Mutations in a minibinder against a DUF4160 domain-containing protein

A helical methionine, the second of an adjacent pair, marks the site studied here on a DUF4160 domain-containing protein from Selenomonadaceae. It belongs to a hydrophobic strip that runs from a basic patch toward the C-terminal loop. All structures are predicted, and every outcome is computed from their interfaces rather than measured.

Target sequence: MRGDRLYFYYTICLFVRMKKVFTMPIICMFDGIKIYIYVERNERHSVPHLHAYYAEHSIVVDFEGNVLEGSLPRKKQAMLVAWTMMHEDELRANYDLMLEGQLPFRIDPLR

Starting binder, 64 residues: QETPEQLAERYNELGELVDRVHDTIKEMLGPDTPDAKELMAIVTRLADEGLQRIADAYMERAAQ

Structure prediction before any mutation:
């Protein structure tokens, strides 16, 4: 049996994840860093977190600034972590809104 | 709405947060590097705006 069905399923799953990321409202953007919060079906037991992207890099950070997954270039990662710590209360408020099915609000950039 | 005591607490909490953020920047980038100094200055400037708003609110409430 060829792997055609597994490849097709994998491709569909990747497409759905990519599309989901691109359709989520942006929380903040600065210095080429784009920041999103999204609640996935399987996040019931997950620590509240954000997703951020810089060029081809991606990272997941909790609202205390701890890196959960991925990385950015060192200076960009430090900027993101600093921003996250400075805005923890606003990030938690946005996460609670999104859990209730409401739109998040924009947060001021690091500047 | 907030009391002068609550505003003073927020003022102190923001200062402590800035200290923690500065420490984290030093850990990530090194304590005396140009990049760390630049980022800490940005954080300080952002915090000063917030500290000023809290101080202004405190003075308004204390004047009542």
């Amino acid at each position: 049996m060829r792997g055609d069905r597994l490849y097709f399923y994998y491709t569909i799953c990747l497409f759905v994840r990519m599309k989901k990321v691109f359709t989520m409202p942006i929380i903040c953007m600065f210095d080429g860093i784009k920041i999103y919060i999204y609640v996935e079906r399987n996040e019931r037991h997950s620590v509240p977190h954000l997703h951020a992207y810089y060029a081809e890099h991606s990272i997941v950070v909790d609202f205390e600034g701890n890196v959960l997954e991925g990385s950015l270039p060192r200076k960009k990662q430090a900027m993101l972590v600093a921003w996250t710590m400075m805005h923890e209360d606003e990030l938690r408020a946005n996460y609670d809104l999104m859990l209730e099915g409401q739109l998040p609000f924009r947060i001021d950039p690091l500047r | 709405q907030e009391t002068p005591e609550q505003l003073a607490e927020r003022y102190n909490e923001l200062g402590e947060l800035v200290d923690r953020v500065h420490d984290t920047i030093k850990e990530m980038l090194g304590p005396d590097t140009p990049d760390a100094k630049e980022l800490m200055a940005i954080v300080t400037r952002l915090a000063d705006e917030g500290l000023q708003r809290i101080a202004d609110a405190y003075m308004e409430r204390a004047a009542q």

On binder helix 1, Leu17, Val21, Thr24 and Ile25 together cover target Ala82, Met85 and Met86, while Met28 and Leu29 lie by target Arg74 and Ala78. On helix 2, Asp35 and Glu38 form salt bridges with target Lys75, and Leu39, Ile42, Val43 and Leu46 supply hydrophobic contacts. Each round mutates the working design, the best binder so far, and is compared with it.

Round 1 puts methionine in place of both Ile25 and Leu29, and phenylalanine in place of Leu46. It scores far below the starting design. The original residues touch target Ala82, Arg74 and Ala78, and Met86, respectively. The variant has no reliable placement, so a poorer fit is plausible but cannot be traced to one mutation.

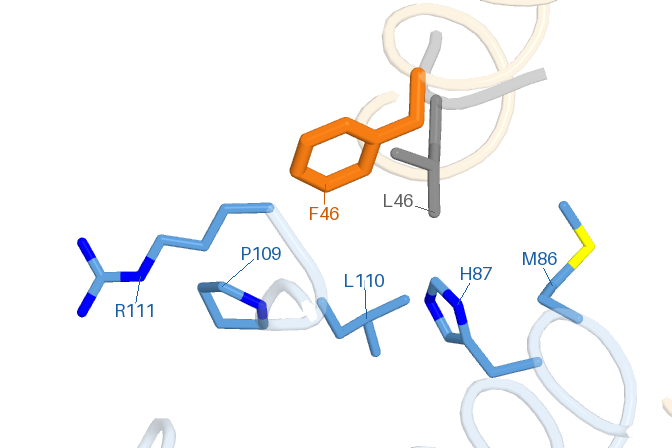
Phenylalanine (orange) in place of Leu46 (gray), overlaid on the earlier pose, with target Met86, His87 and Leu110 (blue). Throughout, dashed lines are the polar contacts of just the one model drawn; a bond that most other predictions lack is treated as absent in the text.

Round 2, with phenylalanine in place of Leu29 and lysine in place of Glu38, is predicted to be strongly deleterious. No dependable complex emerges. Lysine would face target Lys75 with a like charge where Glu38 forms a salt bridge, and the ring may crowd target Ala78.

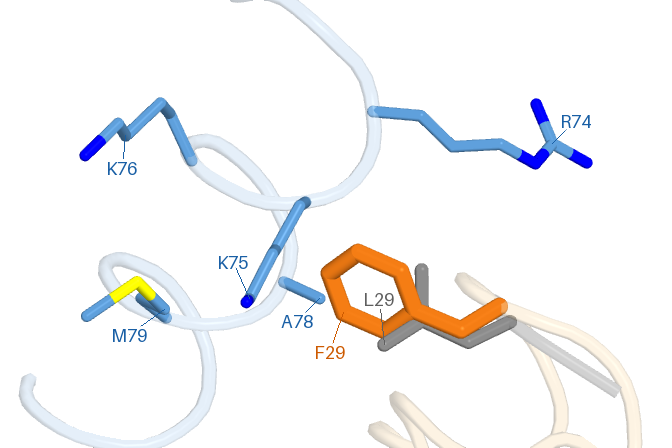
Phenylalanine in place of Leu29, overlaid on the earlier pose, with target Arg74, Lys75 and Ala78.

In round 3, tyrosine in place of Asp35 scores far below the working design. Aspartate rests against target Lys75 and pairs with its charge, which a bulky, neutral ring cannot do. That loss is a likely cause, although the variant's own position is uncertain.

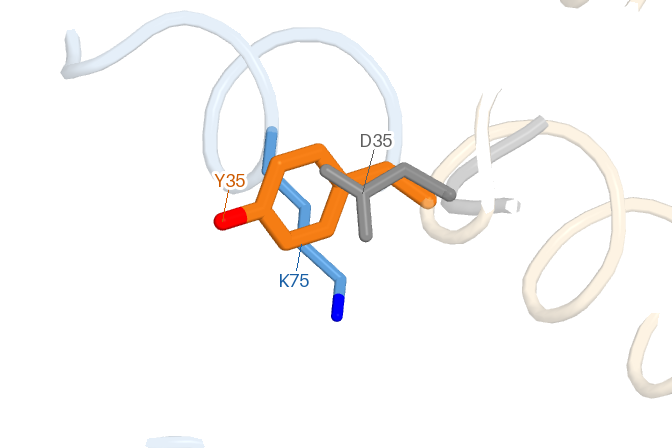
Tyrosine in place of Asp35, overlaid on the earlier pose, with target Lys75.

Round 4 places phenylalanine in place of Tyr11 and alanine in place of Glu16, and scores far above the working design. Neither helix 1 position touches the target consistently, before or after, so contacts do not explain the gain. An effect on the binder's own fold is possible. Both mutations are kept.

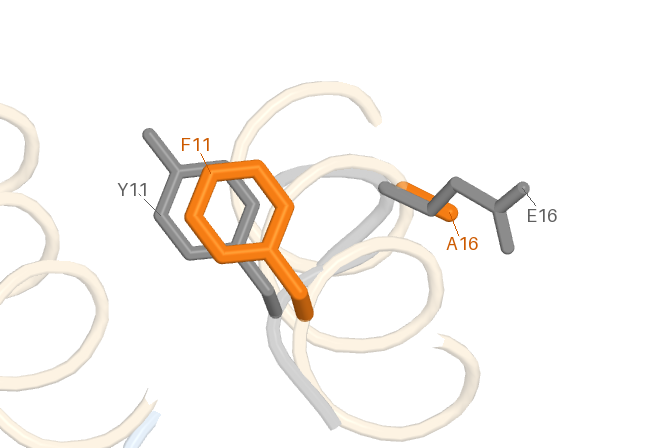
Phenylalanine in place of Tyr11 and alanine in place of Glu16, with no target residue near enough to draw.

Glutamate in place of Leu46, in round 5, is predicted to be beneficial and is carried forward. This helix 2 position trades hydrophobic contact with target Met86 for a hydrogen bond to target His87. The edge of the strip appears to suit a polar side chain.

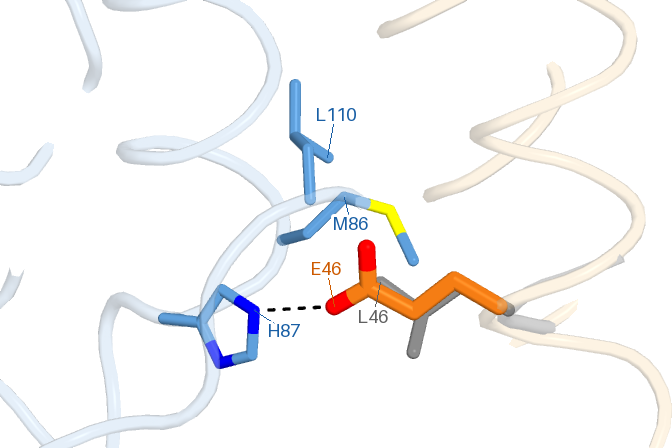
Glutamate in place of Leu46, with target Met86, His87 and Leu110.

Round 6 combines tyrosine in place of Met28 with lysine in place of Arg45, and is predicted to be strongly deleterious. Tyrosine keeps methionine's packing against target Gln77, Ala78 and Val81 and adds a hydrogen bond to Gln77. However, binder positions 28 and 29 both lose backbone hydrogen bonds to target Arg74, and Leu29 now touches target Lys75. Position 45 loses a faint contact with target Arg111. The ring may displace the end of helix 1, but its effect is not isolated.

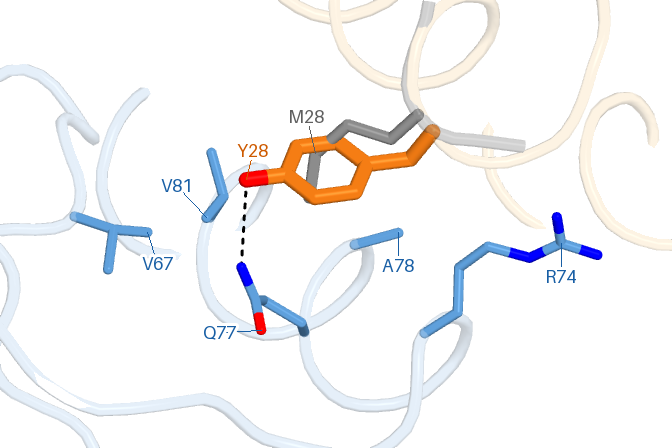
Tyrosine in place of Met28, with target Arg74, Gln77, Ala78 and Val81.

With tyrosine in place of Arg20 and valine in place of Leu29, round 7 scores far below the working design. Arg20 only grazes target Met85, whereas Leu29 lies against target Arg74 and Ala78. The shorter valine may not reach them, though the modelled complex is too uncertain to tell.

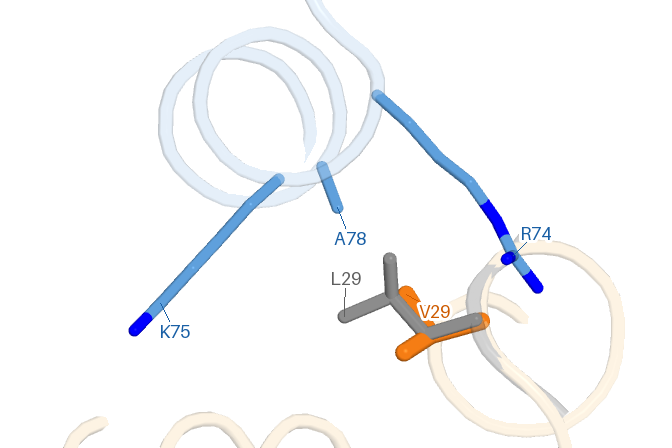
Valine in place of Leu29, overlaid on the earlier pose, with target Arg74, Lys75 and Ala78.

Round 8 introduces isoleucine in place of Thr24, asparagine in place of Leu39 and leucine in place of Ile42, a set predicted to be strongly deleterious. The original residues meet target Met85, Ala78 and Met79, and Leu110 and Arg111, respectively. The new contacts cannot be assigned, but burying a polar amide at position 39 is probably costly.

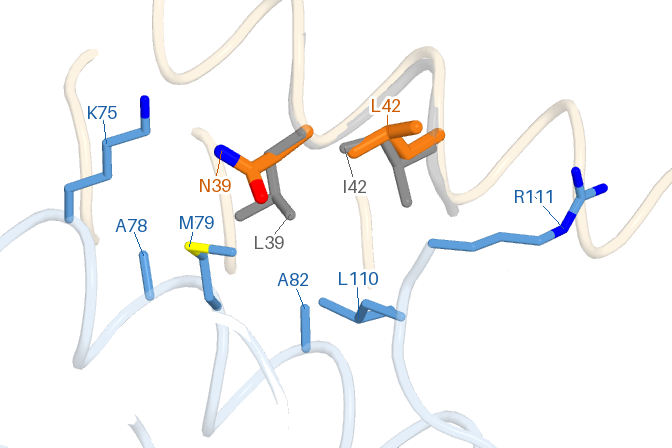
Asparagine in place of Leu39 and leucine in place of Ile42, overlaid on the earlier pose, with target Ala78, Met79, Leu110 and Arg111.

Round 9 puts methionine in place of both Thr24 and Leu39, and histidine in place of Met28. It falls far below the working design and yields no trustworthy arrangement. All three positions line the interface, and histidine may cover target Ala78 and Val81 less well than flexible, nonpolar methionine.

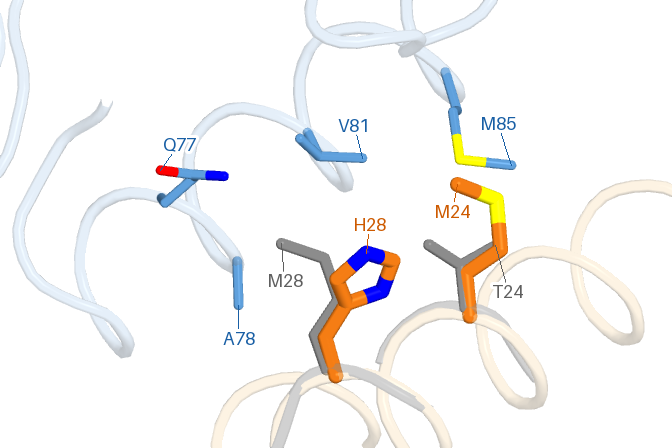
Histidine in place of Met28 and methionine in place of Thr24, overlaid on the earlier pose, with target Gln77, Val81 and Met85.

In round 10, valine in place of Ala8, threonine in place of Val18 and lysine in place of Leu51 together score above the working design, and all are retained. None has a lasting target contact before or after. Binder Glu46 moves its hydrogen bond from target His87 to the backbone of target Arg111, suggesting an indirect effect that cannot be credited to one mutation.

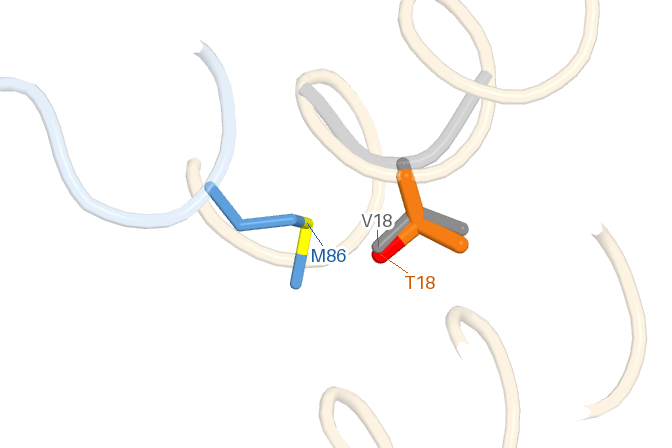
Threonine in place of Val18, with target Met86.

Round 11 carries glutamate in place of Asp35, tyrosine in place of Val43 and glutamine in place of Arg45, and is predicted to be strongly deleterious. Valine touches only target Met86, while tyrosine also reaches target Ala82, Trp83 and Leu110 and hydrogen-bonds to the backbone of Met79 and Trp83. Yet position 35 loses its salt bridge to target Lys75, and positions 45 and 46 lose hydrogen bonds to the target Arg111 backbone. These losses may outweigh the added packing.

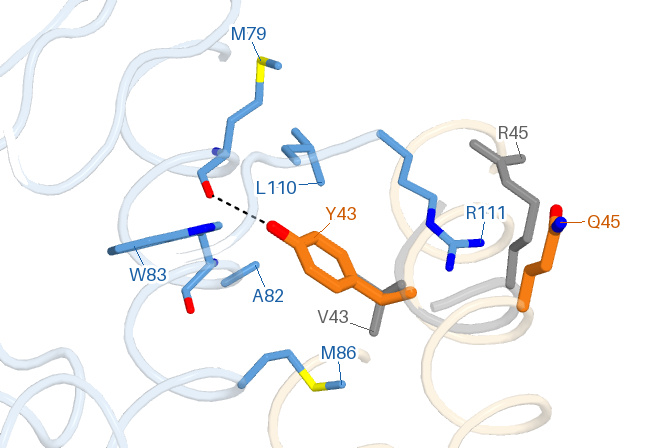
Tyrosine in place of Val43 and glutamine in place of Arg45, with target Met79, Trp83, Met86 and Arg111.

Round 12, with asparagine in place of Met28, phenylalanine in place of Ala47 and lysine in place of Arg53, scores below the working design. Asparagine preserves the backbone bond to target Arg74 but gives up packing against target Gln77, Ala78 and Val81. Phenylalanine settles against target Met86, which alanine only brushes, as does binder Glu46, while binder Leu17 and Val21 lose that contact. Position 53 stays off the interface. Reduced packing by helix 1 plausibly explains the decline.

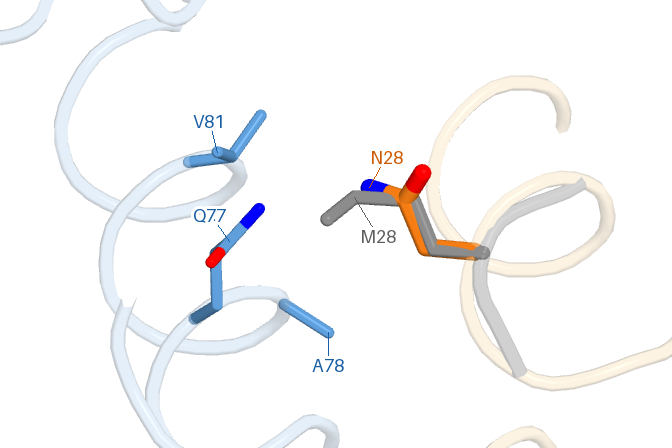
Asparagine in place of Met28, with target Gln77, Ala78 and Val81.

Aspartate in place of Glu38, arginine in place of Leu39 and leucine in place of Ala47 make round 13 score far below the working design. The binder cannot be placed reliably. Arginine would bring charge onto nonpolar target Ala78 and Met79, aspartate might fall short of target Lys75, and leucine would add bulk near target Met86.

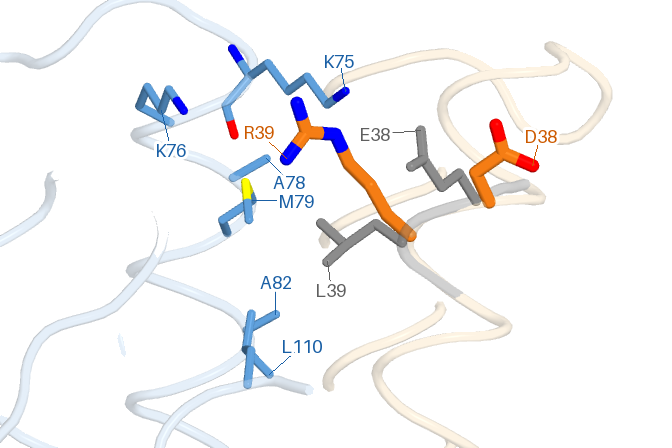
Arginine in place of Leu39 and aspartate in place of Glu38, overlaid on the earlier pose, with target Lys75, Ala78 and Met79.

In round 14, glutamine in place of Glu46 is predicted to be neutral, and glutamate stays. Glutamate contacts target Leu110 and bonds to the Arg111 backbone, whereas glutamine merely skims target His87, Pro109 and Leu110. Neither the charge nor that particular bond seems essential.

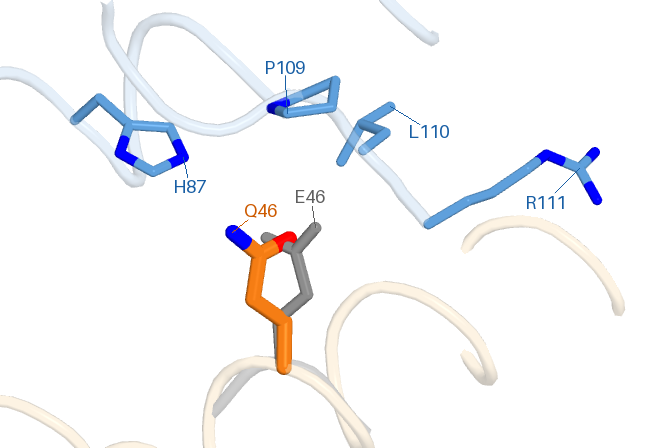
Glutamine in place of Glu46, with target His87, Pro109, Leu110 and Arg111.

Round 15 puts tryptophan in place of both Arg20 and Ile25, and is predicted to be strongly deleterious. Arg20 lies at the margin by target Met85, but Ile25 sits directly against target Ala82, where a large indole may not fit. Without a credible model of the complex, this remains an inference.

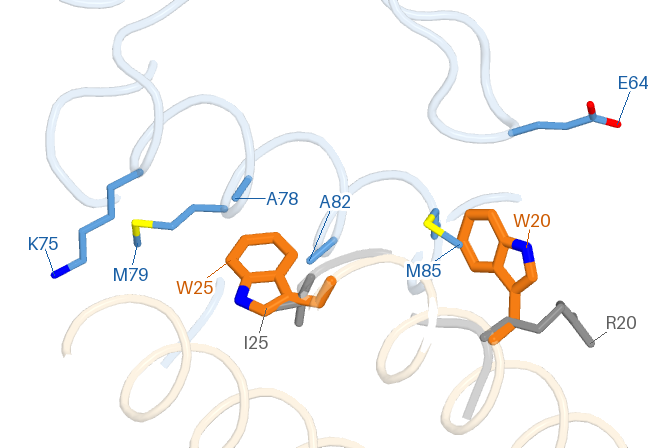
Tryptophan in place of Ile25 and Arg20, overlaid on the earlier pose, with target Ala78, Ala82 and Met85.

Round 16, with methionine in place of Leu14 and lysine in place of Leu29, scores far below the working design. Position 14 makes no consistent target contact in either form. Lysine still touches target Ala78 but replaces packing against target Arg74 with a nearby like charge, and binder Asp35 loses its packing and salt bridge with target Lys75. Repulsion at the basic patch is the likely cause.

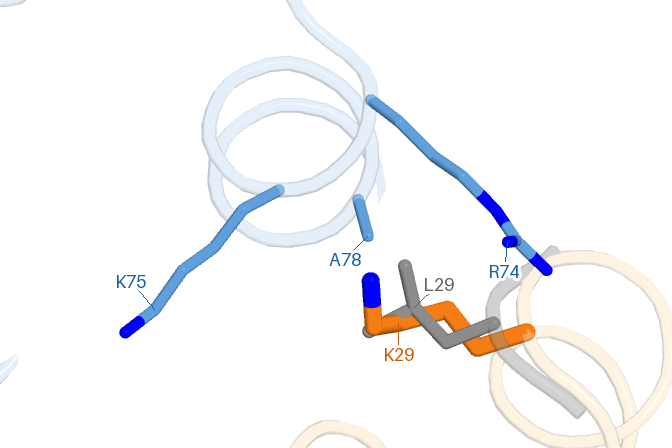
Lysine in place of Leu29, with target Arg74, Lys75 and Ala78.

The best design overall comes from round 10 and scores far above the start, with a confidently predicted interface. It carries Val8, Phe11, Ala16, Thr18, Glu46 and Lys51.

Final sequence: QETPEQLVERFNELGALTDRVHDTIKEMLGPDTPDAKELMAIVTREADEGKQRIADAYMERAAQ

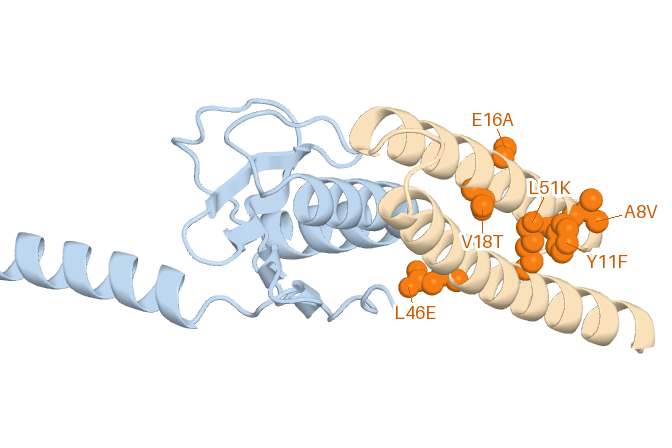
The final complex, with the target pale blue, the binder pale orange and side chains that differ from the start as orange spheres.

The predictions favor a binder that covers the hydrophobic strip with moderately sized, mostly nonpolar side chains: Leu17, Val21, Thr24, Ile25, Met28, Leu29, Leu39 and Val43, with Ile42 against the target's terminal loop. At the basic patch, they favor acidic Asp35 and Glu38 facing target Lys75, and a backbone hydrogen bond from the end of helix 1 to target Arg74. Near the loop, position 46 suits glutamate or glutamine, and Arg45 bonds to the target Arg111 backbone. Positions away from the interface are also worth varying.

The predictions disfavor replacing Asp35 with a neutral ring. Less certainly, because these mutations come in combinations, they disfavor positive charge at binder positions 29, 38 and 39, polar residues at 28 and 39, and aromatic bulk at 25, 28, 29, 43 and 47.